# Substitutions in a Minibinder Against Bacterial Hydrogenase Maturation Protease

The target is a hydrogenase maturation protease from Bacteria; the sequence shown may be one domain of it.

Target sequence: MKTLIIGCGNLLRGDDGVGPILIRRLWEIGLPEGVRVADGGTAGMDVAFQMRGADRVIIVDACRTGASPGTLYRVPGDQLEQLPPLEGINLHAFRWDHALAFGRWLLKDAYPRDITVFLIEGECFDHGAPLSPAVQARMEELAQSLATTLDTIDAVC

Starting binder, the first reference: GEEELEEAYEDIMRAIEENVKDEEMREIAKNLVREAMEETEDLSNEERTRLLRRWKDRFLEFAQ

This is the structural model for those sequences.
Amino acid sequence: MKTLIIGCGNLLRGDDGVGPILIRRLWEIGLPEGVRVADGGTAGMDVAFQMRGADRVIIVDACRTGASPGTLYRVPGDQLEQLPPLEGINLHAFRWDHALAFGRWLLKDAYPRDITVFLIEGECFDHGAPLSPAVQARMEELAQSLATTLDTIDAVC
Amino acid sequence: GEEELEEAYEDIMRAIEENVKDEEMREIAKNLVREAMEETEDLSNEERTRLLRRWKDRFLEFAQ
Repeated sequence: MKTLIIGCGNLLRGDDGVGPILIRRLWEIGLPEGVRVADGGTAGMDVAFQMRGADRVIIVDACRTGASPGTLYRVPGDQLEQLPPLEGINLHAFRWDHALAFGRWLLKDAYPRDITVFLIEGECFDHGAPLSPAVQARMEELAQSLATTLDTIDAVC
Repeated sequence: GEEELEEAYEDIMRAIEENVKDEEMREIAKNLVREAMEETEDLSNEERTRLLRRWKDRFLEFAQ
């Protein structure tokens, strides 16, 4: 199984950097065979381009819905294709339904069928700010879970 | 500068217009470019130009 983990967001804007920072963390921990990571940037077109050749895609991004900082949401990709973006999640002008629809059109038979999006509730998005403590703690927990789960899957298979 | 950025923006928009036959998908692709310009306001004009040119090149690779 070819797995791609994409971290999206803006490193220059506090908690919006959580996706790319998680990718760096995964690379430091070590990735099993068949797993790649990529920086998806802040634009849906890059996400679409990067998905080619993957069987499974995991996307990580920040959100701002008003929940407690560090709250983790797991959203299946097919659910995002069919729903408009959540109100109040205005970290990105980027619409997930458009990005995934374009990806489906662009990639045709190569479009991955197993897409999961993890969203981490951010607290501070100021330019130059570090990850807030709650977001950093959740990011670390998720990175360890992804690295362990992928290792466990490889060991069983 | 800004003139190169505008040229790169027009170039990818033209590539989308010429290579995406479905009207709905053509508008979605154009919207993705517009969203990217909003999302990259913190980047320099040089970085934004490079991004748009890379997207055009990638898009044309897939459209073939």

The structures and the direction of every binding change described here were computed, and none has been confirmed by measurement.

Trial 1. The substitution was L to E at position 32, in the binder's second helix. In the reference, L32 lay against M45, H98, A99 and F102 of the target. The change is predicted to weaken binding, so the reference stayed as it was. In the model, E32 made only marginal contact with the target around M45 and H98, and the binder's M25 lost its contact with F102. A likely reason is that a charged side chain suits this largely nonpolar patch poorly.

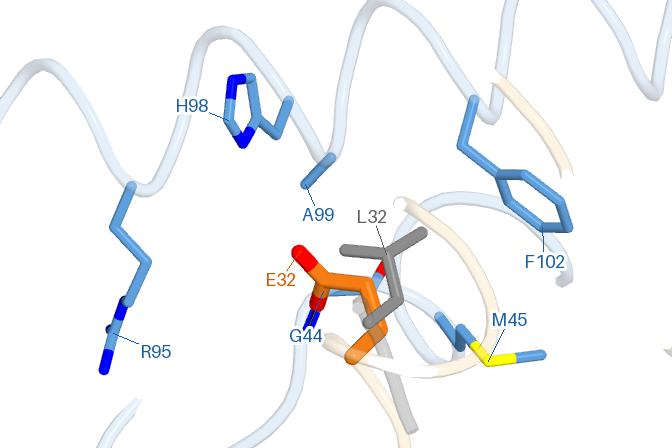
L32E on the binder, with the old side chain in gray, the new one in orange and target residues G44, M45, R95, H98, A99 and F102 in blue. Only one of the repeated predictions is pictured each time, with dashes for its possible hydrogen bonds; a bond that most other predictions lack is treated as absent in the text.

Trial 2. Two substitutions were made together: V to K at position 33, in helix 2, and D to N at position 42, in the loop that follows it. V33 had only grazed the target's M45, whereas D42 hydrogen-bonded to N10, touched L12 and formed a salt bridge with R13. The pair is predicted to be severely damaging, and the reference was kept. Neither new residue was placed reliably by the model, so the contacts cannot explain the result. Asparagine does lack the charge needed to pair with R13, but the trial does not separate that loss from the effect of the lysine.

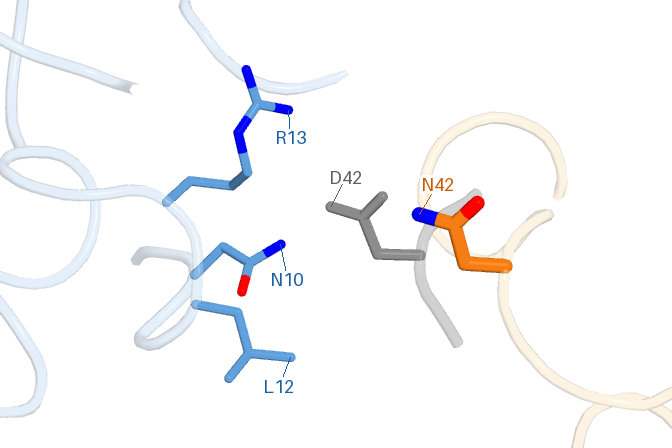
D42N beside target residues N10, L12 and R13.

Trial 3. The substitutions were M to Y at position 25, in helix 2, and D to Q at position 42. M25 had rested on A101, F102 and W105 of the target; D42 had the polar contacts with N10 and R13 just described. Together they are predicted to be tolerated, with binding about the same, and they were not carried forward. Y25 kept A101 and W105 but not F102, while Q42 only brushed N10. Nearby, the binder's I28, N31 and L32 picked up contacts with F102, H98 and G44 respectively, which may have offset the lost salt bridge.

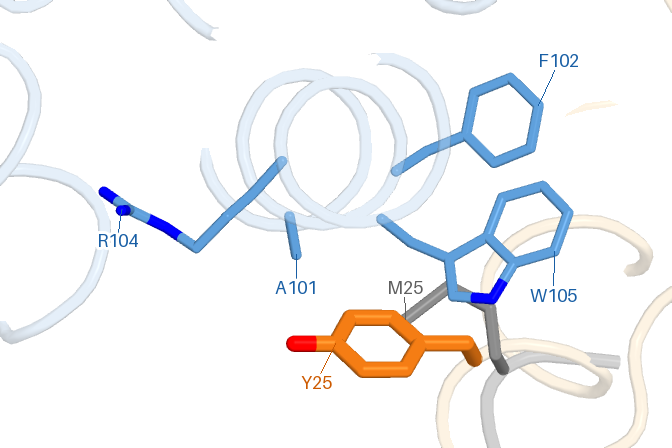
M25Y with target residues A101, F102, R104 and W105.

Trial 4. Here I became T at position 28, in helix 2, and F became L at position 62, in helix 3. I28 had touched the target's H98, and F62 had nestled among F49, R52, L106 and L107. Predicted binding was essentially unchanged, and the reference stayed in place. T28 still met H98, and L62 held on to everything except L107. Leucine is smaller than phenylalanine but also nonpolar, which probably let it fill much of the same site.

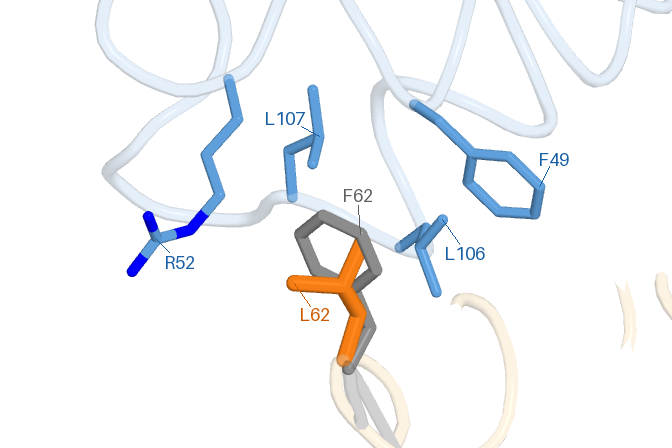
F62L with target residues F49, R52, L106 and L107.

Trial 5. The single substitution was E to R at position 39, toward the end of helix 2. E39 had lain against T42, H92 and A93 of the target, and its side chain had hydrogen-bonded to the backbone of A93. The change is predicted to strengthen binding by a large margin, and E39R became part of the new reference. R39 formed salt bridges with the target's D16 and D61, stayed against T42, and made a hydrogen bond to N10 through its own backbone. The binder's D42 also gained contacts with R13 and H127. The likely reason is charge: arginine is attracted to two acidic residues that would repel glutamate.

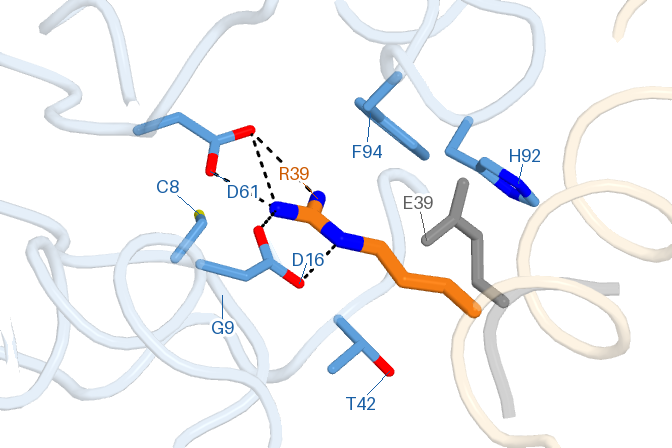
E39R with target residues C8, G9, D16, T42, D61, H92 and F94.

Trial 6. Starting from the reference with R39, V was changed to M at position 33 and A to G at position 36, both in helix 2. The two had made only light contact with the target, V33 with M45 and A36 with A43. The pair is predicted to be strongly damaging, and neither substitution was kept. M33 found no lasting contact, although G36 made a backbone hydrogen bond to T42. Elsewhere, the binder's W55 lost M45 and F49, a disturbance that fits the prediction but cannot be assigned to either substitution.

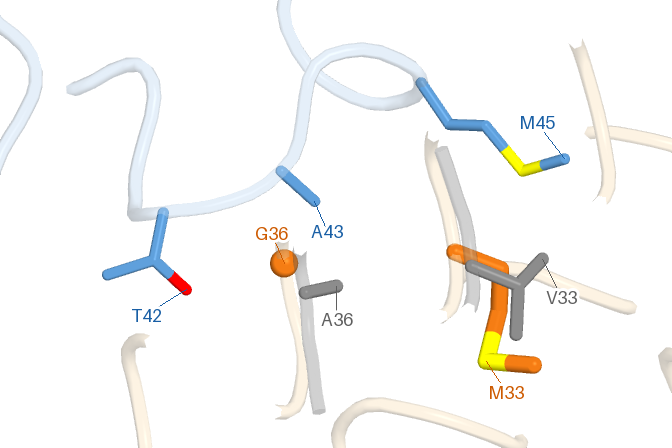
A36G and V33M with target residues T42, A43 and M45.

Trial 7. This trial changed R to I at position 54, in helix 3, where the arginine had formed a salt bridge with the target's D46. Binding is predicted to weaken, and R54 was retained. I54 had no stable contact with the target. The neighboring R58 of the binder took up a salt bridge with D46, yet W55 lost its contacts with M45 and F49. Isoleucine, being nonpolar, has nothing to offer an acidic partner, which is the probable cause.

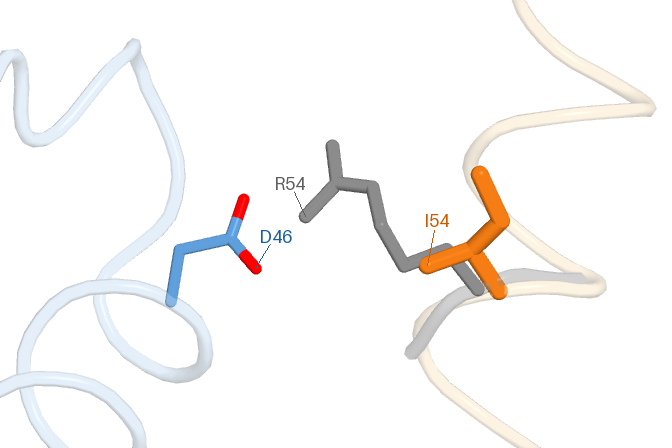
R54I beside target residue D46.

Trial 8. The substitutions were I to T at position 12, in helix 1, and A to I at position 36, in helix 2. I12 had skimmed the target's M45, and A36 had lightly met A43. The combination is predicted to weaken binding, leaving the reference unchanged. T12 lost its slight contact, while I36 settled against both A43 and M45. That gain came with losses in helix 3: W55 no longer engaged D46, and F59 left W105. The bulk of I36 may have pushed helix 3 out of place, though the part played by I12T is unknown.

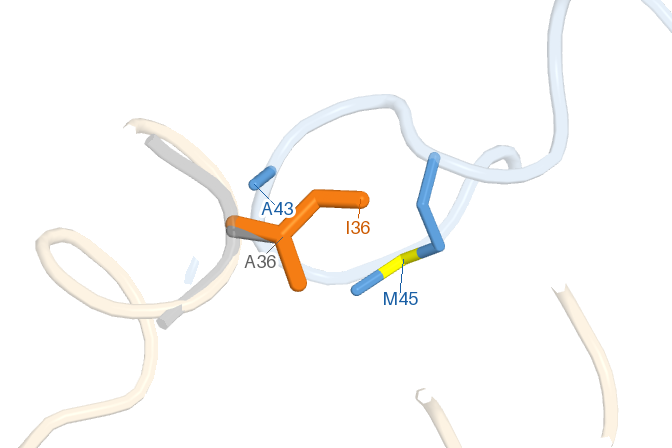
A36I with target residues A43 and M45.

Trial 9. At position 39, R was changed to G. R39 had held the salt bridges with the target's D16 and D61, the contact with T42 and the backbone hydrogen bond to N10. The substitution is predicted to be damaging, and R39 stayed. G39 kept only a backbone hydrogen bond, now to T42, and the binder's D42 lost its contacts with R13 and H127. With no side chain, glycine cannot answer the two acidic residues, which is probably why binding suffered.

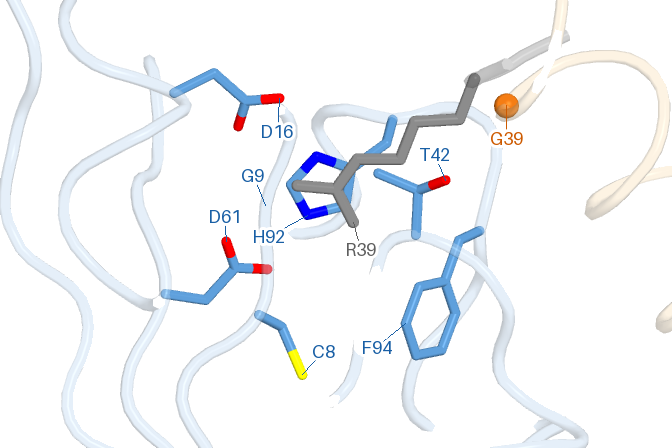
R39G with target residues C8, G9, D16, T42, D61, H92 and F94.

Trial 10. Two neighbors in helix 3 were changed, W to L at position 55 and R to K at position 58. W55 had covered A43, M45, D46 and F49 of the target and hydrogen-bonded to D46; R58 had lain against F49. The pair is predicted to be advantageous, and both substitutions entered the reference. L55 touched only A43 and D46, while K58 preserved the contact with F49 and the positive charge. Small gains appeared elsewhere, including F59 against M45, but the contacts do not clearly explain the improvement or show which substitution produced it.

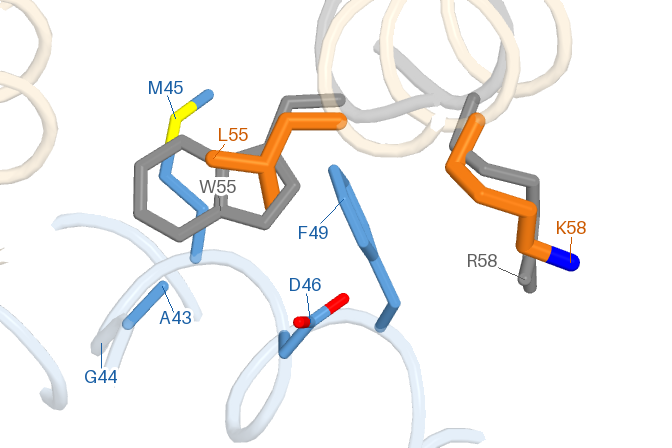
W55L and R58K with target residues A43, G44, M45, D46 and F49.

Trial 11. With L55 and K58 in place, N was changed to R at position 31, in helix 2, and F to W at position 59, in helix 3. N31 had hardly met the target's H98, while F59 had sat among M45, F49, F102 and W105. The pair is predicted to weaken binding greatly, and the reference did not change. R31 made fuller contact with H98, but W59 kept only F49 and F102, and the binder's M25 lost A101 and F102. Tryptophan may be too large for the space that held phenylalanine, although N31R could also have contributed.

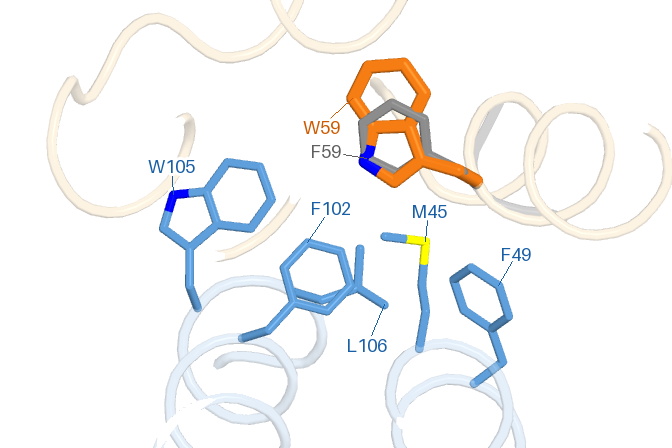
F59W with target residues M45, F49, F102, W105 and L106.

Trial 12. The substitutions were A to D at position 29, in helix 2, and D to Q at position 42, in the loop. A29 had rested on the target's F102. D42 had hydrogen-bonded to N10 and H127, touched L12 and formed a salt bridge with R13. Together they are predicted to be highly damaging, and both were set aside. The model gave no trustworthy placement for either new residue. A charged group facing aromatic F102 is a plausible problem, but the pair leaves the cause unsettled.

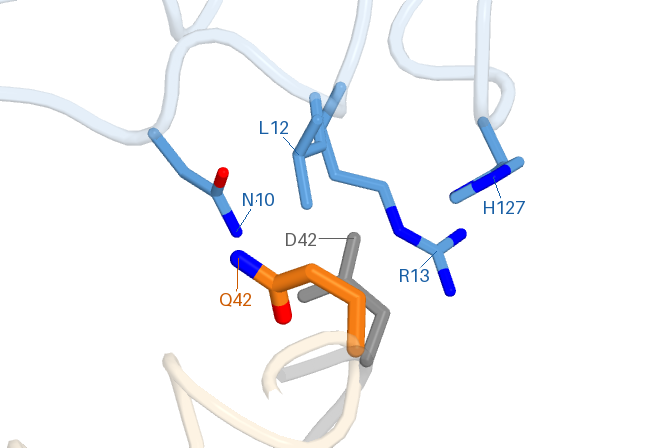
D42Q laid onto the earlier design's pose, with target residues N10, L12, R13 and H127.

Trial 13. L was changed to Y at position 43, in the loop, and R to Y at position 54, in helix 3. L43 had touched the target's L12, and R54 had formed the salt bridge with D46. Together the substitutions are predicted to strengthen binding, and both joined the reference. Y43 reached N10 as well as L12. Y54 replaced the salt bridge with a hydrogen bond to D46 and also lay against it. Tyrosine's mix of aromatic surface and a polar hydroxyl probably suits both places, though their separate contributions are not known.

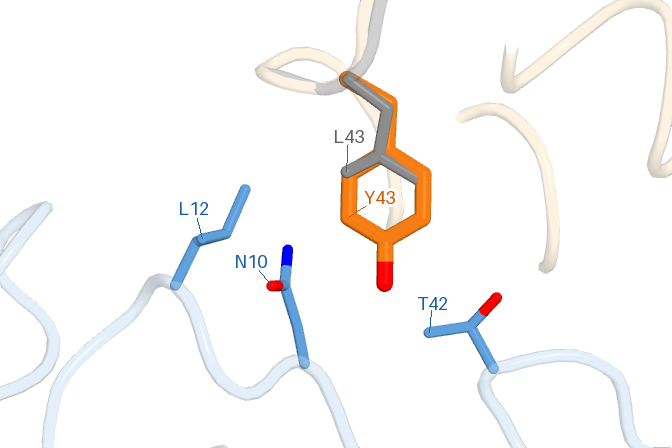
L43Y with target residues N10, L12 and T42.

Trial 14. The substitution was K to L at position 58, in helix 3, where the lysine had lain against the target's F49. It is predicted to weaken binding severely, so K58 was kept. L58 still touched F49, which means that contact cannot account for the result. Farther away, M25 lost F102 and D42 lost its hydrogen bond to N10, while the binder's E41 gained a salt bridge with R13. The missing positive charge may matter, but this remains uncertain.

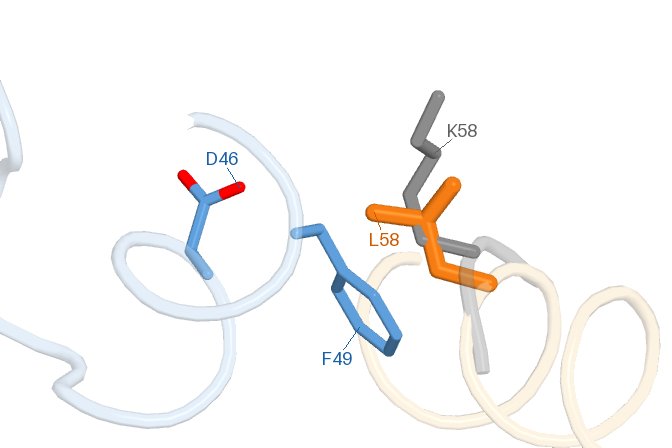
K58L with target residues D46 and F49.

Trial 15. At position 25, in helix 2, M was changed to I. M25 had been in contact with A101, F102 and W105 of the target. The change is predicted to be tolerated, with no clear gain or loss, and the reference kept its methionine. I25 stayed against W105 but gave up the other two. Both side chains are nonpolar, which may be enough at this position.

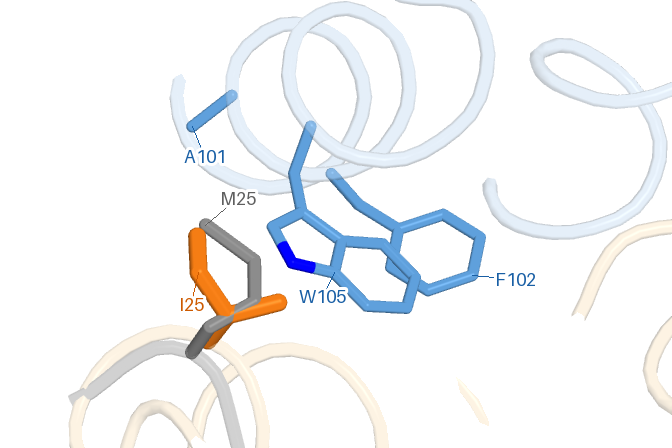
M25I with target residues A101, F102 and W105.

Trial 16. The same M to I change at position 25 was combined with N to Y at position 19, at the end of helix 1. N19 had only skimmed W105 of the target, and M25 had its contacts with A101, F102 and W105. Predicted binding was again about the same, and neither substitution was adopted. Y19 met W105 as faintly as N19 had, and I25 once more kept only W105. The added aromatic ring thus brought no evident benefit.

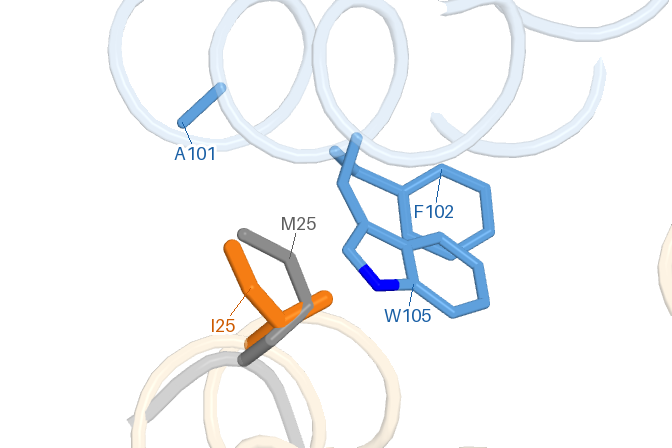
M25I, from the pair with N19Y, beside target residues A101, F102 and W105.

The best design overall is the reference set in trial 13, carrying E39R, W55L, R58K, L43Y and R54Y. It is predicted to bind far more strongly than the starting binder.

Best binder: GEEELEEAYEDIMRAIEENVKDEEMREIAKNLVREAMERTEDYSNEERTRLLRYLKDKFLEFAQ

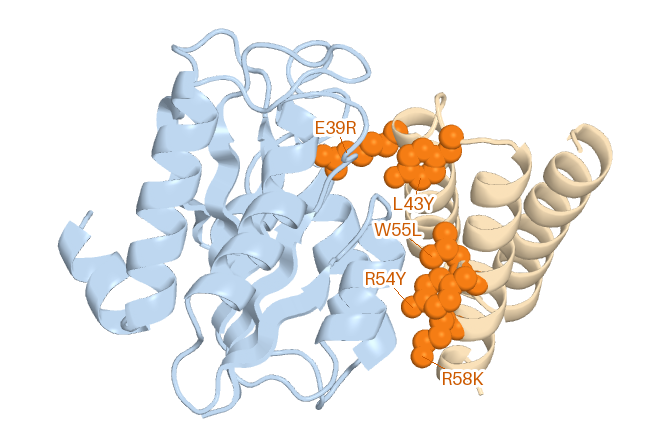
The whole final complex, with the target in pale blue, the binder in pale orange and the side chains that differ from the start as orange spheres.

What this target wants from a binder, as far as the predictions show, is a nonpolar center with well-placed charge around it. The clearest preference is arginine at position 39, facing the target's D16 and D61; glutamate and glycine both ranked lower there. Position 32 favors leucine over glutamate against M45, H98, A99 and F102. Position 54 favors a side chain that can engage D46, as arginine and tyrosine do and isoleucine does not. Position 58 favors lysine over leucine, for reasons the contacts leave open. Position 25 is forgiving: isoleucine was tolerated in place of methionine, as was tyrosine when paired with D42Q.

Other lessons are less certain because substitutions came together. Leucine at 55 and tyrosine at 43 belonged to favorable pairs. Phenylalanine at 59, small alanines at 29 and 36, and valine at 33 are the safer choices, since the alternatives appeared only in unfavorable pairs. Aspartate at 42 can serve N10 and R13, yet glutamine there was tolerated in one pair and part of a damaging one in another. Overall, the predictions favor avoiding acidic groups near D16 and D61 or against the nonpolar patch, and avoiding nonpolar replacements where D46 needs a polar partner.